Side-chain changes in a minibinder against a DUF1579 protein

The starting design was a helical minibinder of 77 residues, set against a site made mostly of loops on a DUF1579 domain-containing protein from Actinomycetes.

Target sequence: MDDQLRHLNALVGEWETDGAHPLLPGEDIRGRATFEWLDGERFLIQRAHYDHPAIPDAVAVIGVTDGRLAMHYFDSRGVHRVYEVSAGPGKWEFRREDPDLAQQFTGTFSDDGTTLTTRGRMSRNGEDWEDDLTLTYRRTAV

Starting binder: MDELEEIMKETAYEFIYNEGSSPDGGSGSSKVFFLRFLYYSLKEKKPELIEGLTEKDVESLYNLSFDEILEKLKSNQ

This is the structural model for those sequences.
Amino acid sequence: MDDQLRHLNALVGEWETDGAHPLLPGEDIRGRATFEWLDGERFLIQRAHYDHPAIPDAVAVIGVTDGRLAMHYFDSRGVHRVYEVSAGPGKWEFRREDPDLAQQFTGTFSDDGTTLTTRGRMSRNGEDWEDDLTLTYRRTAV
Amino acid sequence: MDELEEIMKETAYEFIYNEGSSPDGGSGSSKVFFLRFLYYSLKEKKPELIEGLTEKDVESLYNLSFDEILEKLKSNQ
């Protein structure tokens, strides 16, 4: 297993999610996510569902292509995106650059690995960044 | 929830779902673009709430909280 891929093991499992968005003050964005290795442990499969009409359901495939860790994201709107992924001890990040909408999501794990908090940021000009969706993932009991 | 607040929330849902893109590709903040979408949503659904207001008048509320924006627009009636 690639050293970069090894850090993705912290994501594996089932999670309940709770989130917030700056344009939805006071609203709780609940959901669920799972991360599972595809057989052979070369690609991690993320599935996400949200109980909120503004946030689409998604599936993503995370793995190494051309020597770089990437996420291929697909959602229920029919949107496909490719993010660059960085993973390290207790942290993971994915980002994309686009002339109309750049995005960056950064996540940190609690010390015991049972909570992951991600902060989304976006930019419409590549220079000024503003908050996007924030999520807290909590492992579900087994 | 009153009708204005409901329209404001529905507009936010649509705006976020469509990734908050501005039709003109401007570099303004997402809140300004959201208020632009809100102006046109109100113009279509409840024009009496924005009677006498321009798109720029509504966009100028970007530095107010959502509750303050609701109060400003309610007082326009």

The binder's first helix laid Ile16 against target His21, Leu23, Leu24 and Ala54, with binder Tyr13 and Tyr17 alongside. Binder Phe15, Phe34 and Phe66 gathered around target Leu23. The polar links included salt bridges from binder Lys9 to target Glu27 and from binder Glu19 to target Arg77 and Arg81. All structures and outcomes here were computed, and none was measured.

Predicted binding by the S29D mutant trailed that of its parent, meaning the best design so far. Binder Ser29, in a loop, had only grazed target Glu130, and the mutant could not be placed reliably. Repulsion between the two acidic side chains was a plausible cause, and the change was dropped.

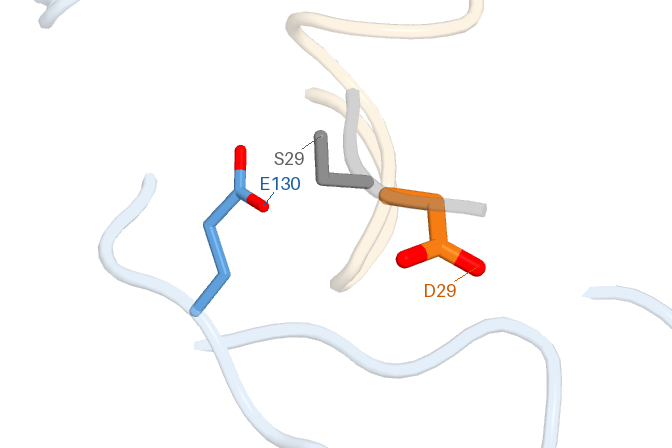
S29D beside target Glu130, with the old side chain in gray, the new one in orange and the target in blue. In every panel, a dashed line is a polar contact in that particular model; the description keeps to bonds found in a majority of the models.

Due to Y13V, E19F and G20N together, the modelled interaction was reinforced. Binder Tyr13 had lain across target Leu24, Glu27, His52, Pro53 and Ala54, hydrogen bonding to Glu27, whereas valine kept only Pro53 and Ala54. Binder Phe19 gave up the glutamate's salt bridges, and the backbone hydrogen bond at position 20 moved from target Arg124 to Arg81. The binder shifted and brought its Ala12 against target Leu24. The contacts, mostly losses, did not readily explain the gain. All three changes were carried forward.

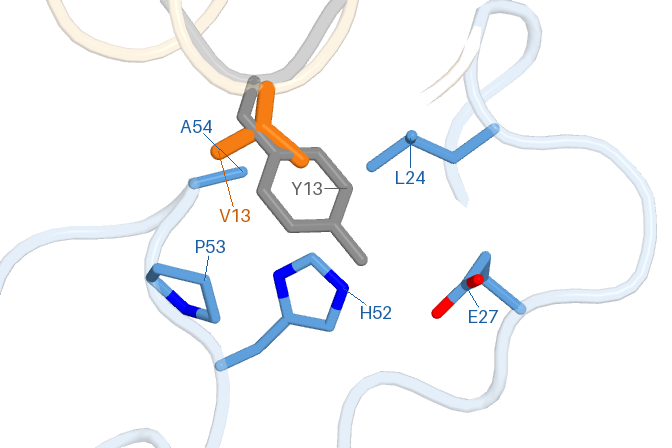
Y13V with target Leu24, Glu27, His52, Pro53 and Ala54.

In silico, I16K lowered the expected affinity sharply. Binder Ile16 had nestled among target His21, Leu23, Leu24 and Ala54, and with lysine no dependable binding mode emerged. Burying a charge in this largely nonpolar patch was probably too costly.

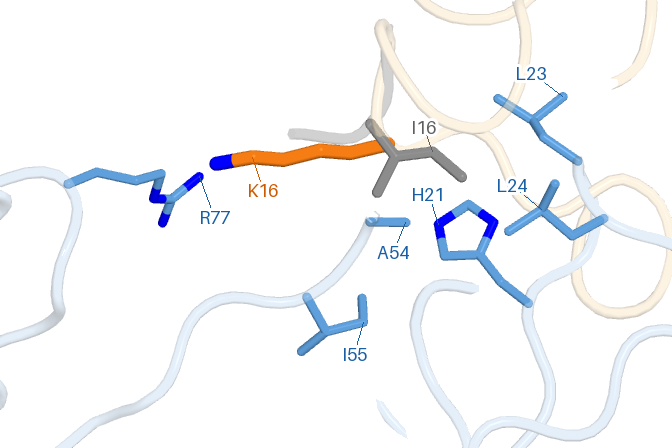
I16K laid onto the parent's pose, among target His21, Leu23, Leu24 and Ala54.

Grafting I16N, Y17S and F33L onto the parent greatly loosened its predicted grip, and the mutant's placement was uncertain. In the parent, binder Tyr17 had rested on target Ala54, Pro56 and Arg77, while binder Phe33 only brushed target Arg124. Small polar residues at binder positions 16 and 17 likely stripped the helix of much of its hydrophobic face, though their effects could not be separated.

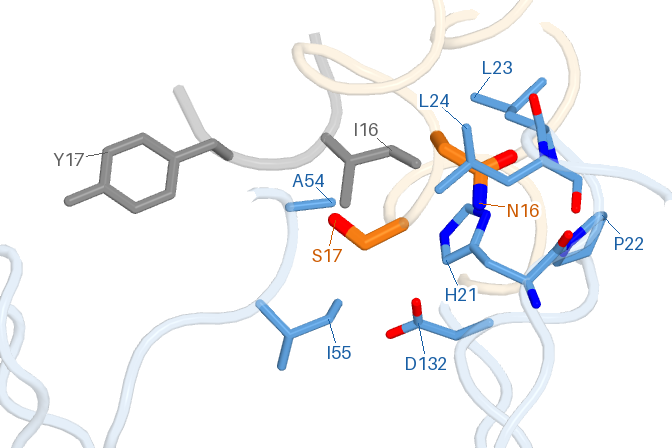
I16N and Y17S superposed on the parent's pose, near target His21, Leu23, Leu24, Ala54 and Ile55.

With F19E, the binder ranked above the parent in predicted binding. Binder Phe19 had offered just a backbone hydrogen bond to target Arg124. The restored glutamate lay against target Arg77 and Leu101 and formed salt bridges with Arg77 and Arg81, while the backbone bond of binder Asn20 switched from target Arg81 to Arg124. This single change suggested that the arginine pair preferred a carboxylate to an aromatic ring, and the mutant became the parent.

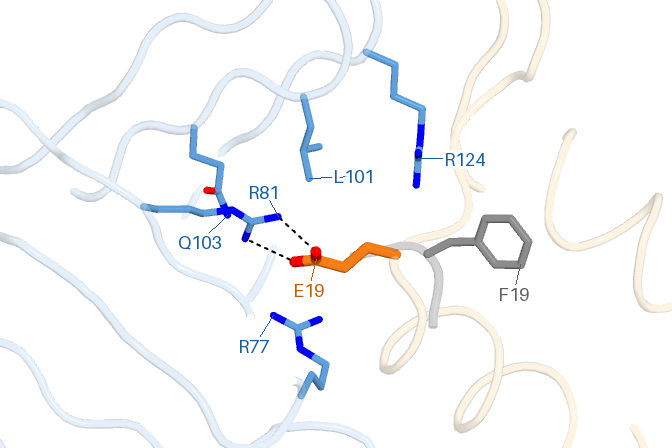
F19E with target Arg77, Arg81, Leu101 and Arg124.

Next to the parent, the mutant with I16F, S21T and F66L was predicted to bind far worse. It yielded no trustworthy complex. Binder Ser21 had scarcely met target Arg124, and binder Phe66 had covered target Leu23 and Pro25. A rigid ring may have been too bulky for the space binder Ile16 filled, but any of the changes could have contributed.

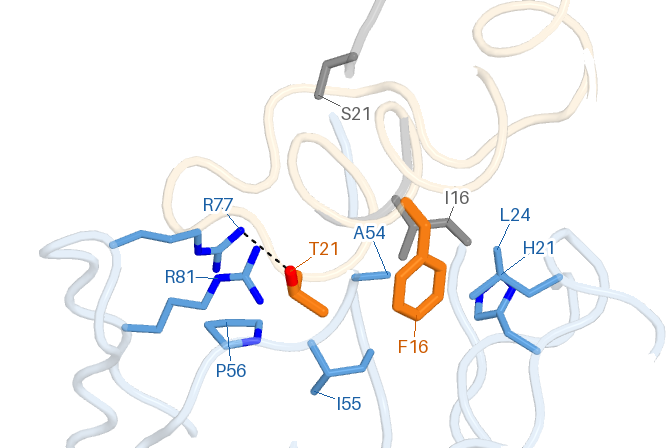
I16F and S21T with target His21, Leu24, Ala54, Arg77 and Arg81.

Computed binding by the mutant with I16L, E19Q and K31V fell far behind that of the parent. Binder Leu16 reached the same target residues as isoleucine, but neutral Gln19 lost the salt bridges to target Arg77 and Arg81, and the short binder Val31 hardly reached target Leu23, on which lysine had rested. Binder Ala12 also left target Leu23 and Leu24, and binder Asn20 lost its bond to target Arg124. Lost charge pairing and thinner packing were likely causes, although the leucine could not be cleared.

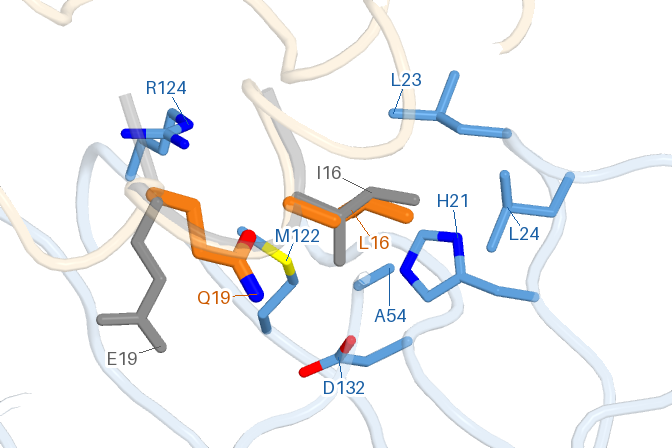
I16L and E19Q with target His21, Leu23, Leu24, Ala54, Met122 and Arg124.

Due to V13Y, E19K and G25I, the predicted interaction was severely undermined, leaving no credible bound structure. Tyrosine at binder position 13 had been accommodated in the starting design, and binder Gly25 had no lasting contact with the target. Suspicion therefore fell mainly on binder Lys19, which put a positive charge where glutamate had paired with target Arg77 and Arg81.

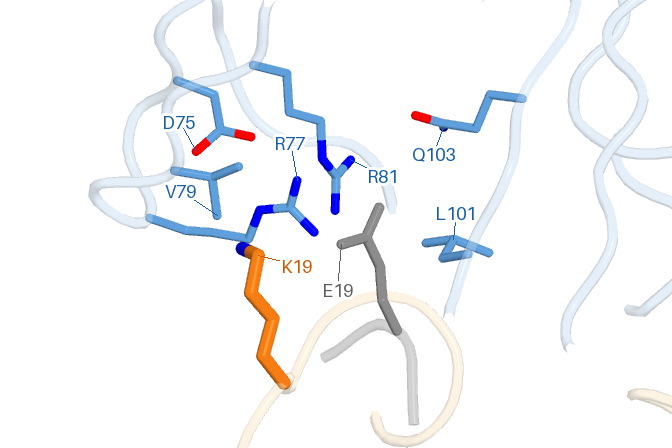
E19K laid onto the parent's pose, with target Asp75, Arg77, Arg81 and Leu101.

In silico, S21D, S29H and K31M together cut the expected affinity steeply. The binder moved, and its Asp21, formerly a peripheral serine, formed salt bridges with target Arg77, Arg81 and Arg96. Binder His29 made only glancing contacts, while Met31 stayed on target Leu23 and added a backbone hydrogen bond to target Glu130. However, binder Lys9, Ala12 and Glu19 parted from target Glu27, Leu24 and Leu101, respectively. The new salt bridges apparently did not repay the disruption elsewhere.

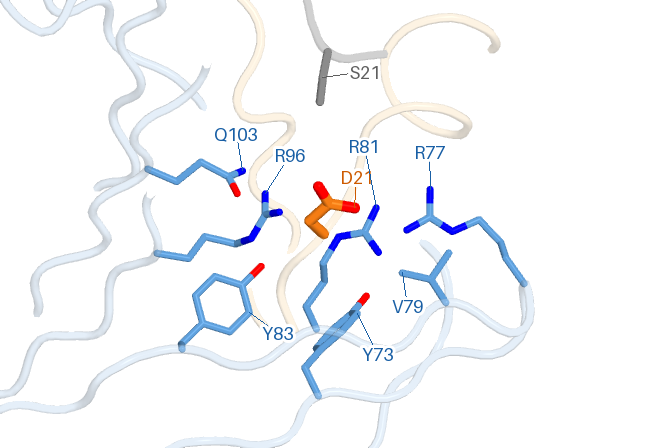
S21D with the old binder laid onto the new pose, beside target Arg77, Arg81, Tyr83 and Arg96.

Introducing V13D, G28K and F34V into the parent left its modelled grip much looser and its position unresolved. Binder Val13 had sat on target Pro53 and Ala54, and binder Phe34 on target Leu23, while binder Gly28 only skimmed target Arg124 and Glu130. An acid facing nonpolar residues and a smaller side chain beside the target leucine could both have hurt.

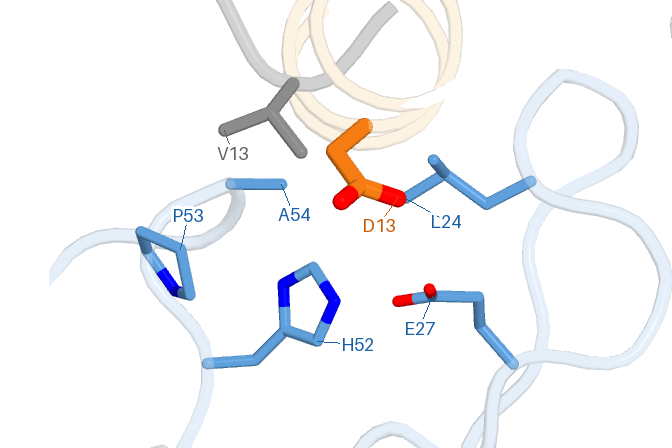
V13D superposed on the parent's pose, with target Glu27, His52, Pro53 and Ala54.

With K31Q, the binder ranked below the parent in predicted binding. Binder Lys31, on the second helix, had leaned on target Leu23, presumably through its hydrocarbon stem, and glutamine made only faint contact. Binder Tyr17, Ser30 and Phe66 also lost their respective links to target Pro56, Arg124 and Leu23. The shorter nonpolar stretch of glutamine seemed a poorer partner for the leucine, and lysine stayed.

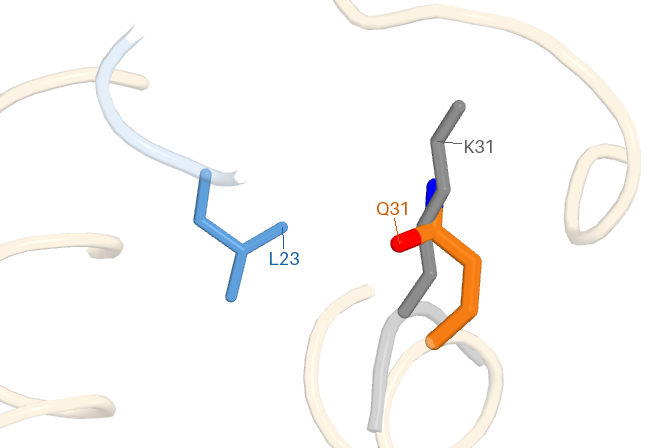
K31Q beside target Leu23.

Compared with the parent, the mutant with N20G and F33L was predicted to bind better. Binder Gly20 kept the backbone hydrogen bond to target Arg124, and binder Leu33 pressed against that arginine as phenylalanine had in this parent. Binder Glu19 gained a backbone bond to it too. Glycine's flexibility may have let the loop settle, but neither change was tested alone. Both were kept.

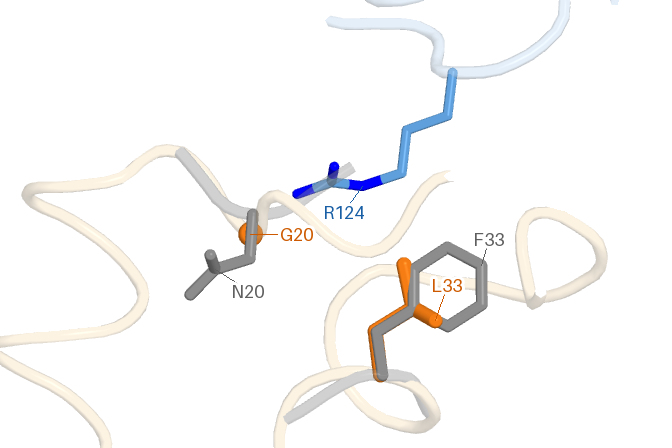
N20G and F33L around target Arg124.

Modelled binding by the mutant with F15N and F66N fell short of the parent's. Both binder phenylalanines had bordered target Leu23. Binder Asn15 now barely reached it, and Asn66 retained only target Pro25. As the binder shifted, its Val13 picked up target Leu24, but its Lys31 left target Leu23 and its Glu19 no longer packed against target Arg77. Small amides were probably poor cover for the target leucine.

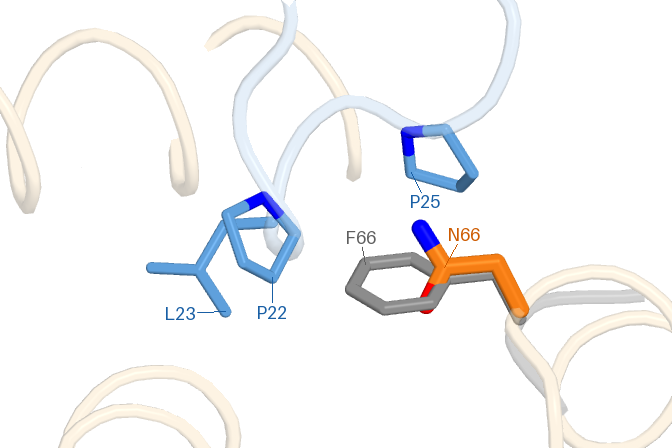
F66N with target Pro22, Leu23 and Pro25.

Owing to Y17W, F37D and L49Y, the computed interaction was strengthened. Binder Trp17 kept the tyrosine's contacts with target Ala54, Pro56 and Arg77, including the backbone hydrogen bond to Arg77, and also reached target Ile55. Binder Ala12 lost target Leu24. Binder positions 37 and 49 had no consistent target contact before or after, so the larger ring was the most direct explanation, though an unproven one. All three changes entered the parent.

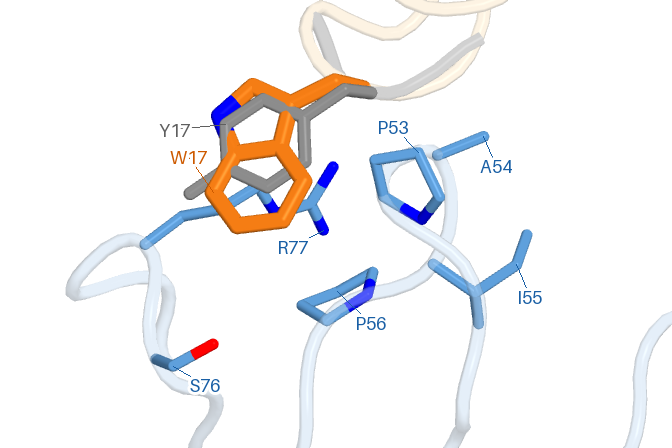
Y17W with target Ala54, Ile55, Pro56 and Arg77.

In silico, F66L left the expected affinity about the same. Binder Leu66 touched target Leu23 and Pro25 just as phenylalanine had, suggesting that a nonpolar side chain sufficed without a ring. Binder Ala12 regained target Leu24, while binder Lys31 slipped off target Leu23. The parent was retained.

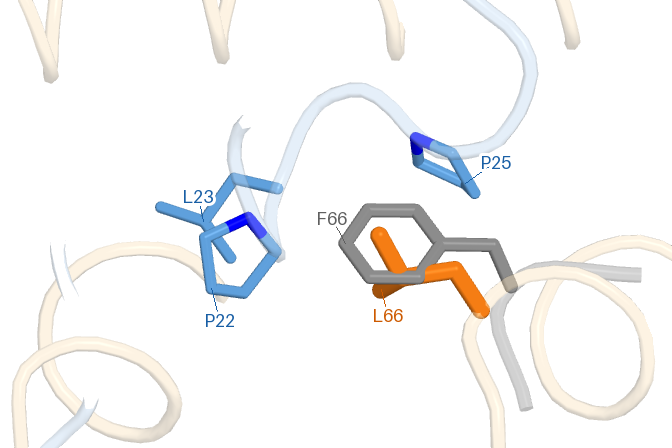
F66L with target Pro22, Leu23 and Pro25.

Grafting A12Y, I16F and F66L onto the parent drastically weakened its predicted grip, and no convincing arrangement was found. Since F66L alone had been neutral, the likelier cause was crowding by the new rings on the first helix, where binder Ala12 had met target Leu23 and binder Ile16 had filled the adjoining patch.

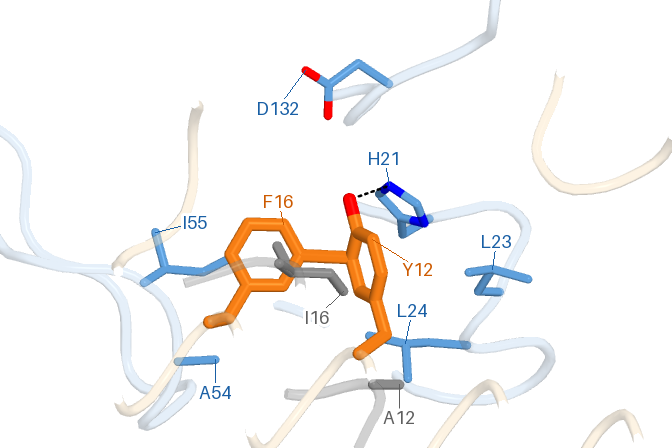
I16F and A12Y with target His21, Leu23, Leu24, Ala54 and Ile55.

The best design overall carried Y13V, Y17W, F33L, F37D and L49Y, with binder Glu19 and Gly20 back as they began. It was predicted to bind far better than the starting design, through a confidently modelled interface.

Final binder: MDELEEIMKETAVEFIWNEGSSPDGGSGSSKVLFLRDLYYSLKEKKPEYIEGLTEKDVESLYNLSFDEILEKLKSNQ

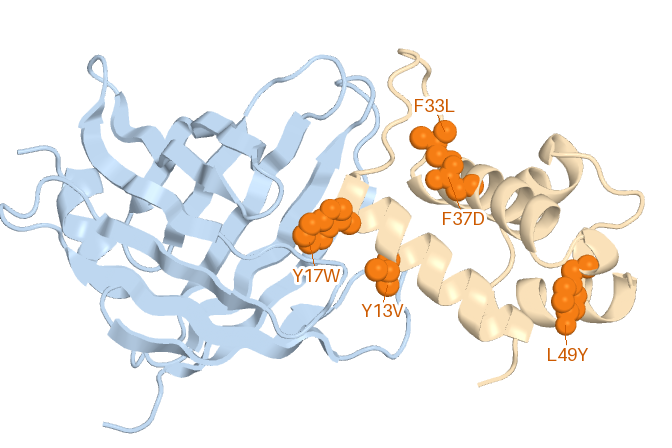
The whole final complex, with the target in pale blue, the binder in pale orange and side chains that differ from the start as orange spheres.

The predictions favored a closely fitted nonpolar face over the target's His21 to Pro25 and Pro53 to Pro56 loops. At its center was binder Ile16: every mutant that replaced it fared far worse, although only lysine was tested alone. Beside it, a compact Val13 and a broad Trp17 each arrived in a successful combination. Target Leu23 was best surrounded by binder Ala12, Phe15, Phe34, the long side chain of Lys31, and either phenylalanine or leucine at position 66.

On the polar side, the predictions favored binder Glu19 facing target Arg77 and Arg81. The best design also held target Arg124 with binder Gly20, Ser30 and Leu33, target Glu130 with binder Ser30, and target Glu27 with binder Lys9. In the binder, they argued against lysine at 16, aspartate at 29 and glutamine at 31. Less certainly, because the changes came in groups, they also warned against rings at 12 and 16, glutamine or lysine at 19, small polar residues in place of the aromatic contacts, and extra salt bridges won by shifting the rest of the interface.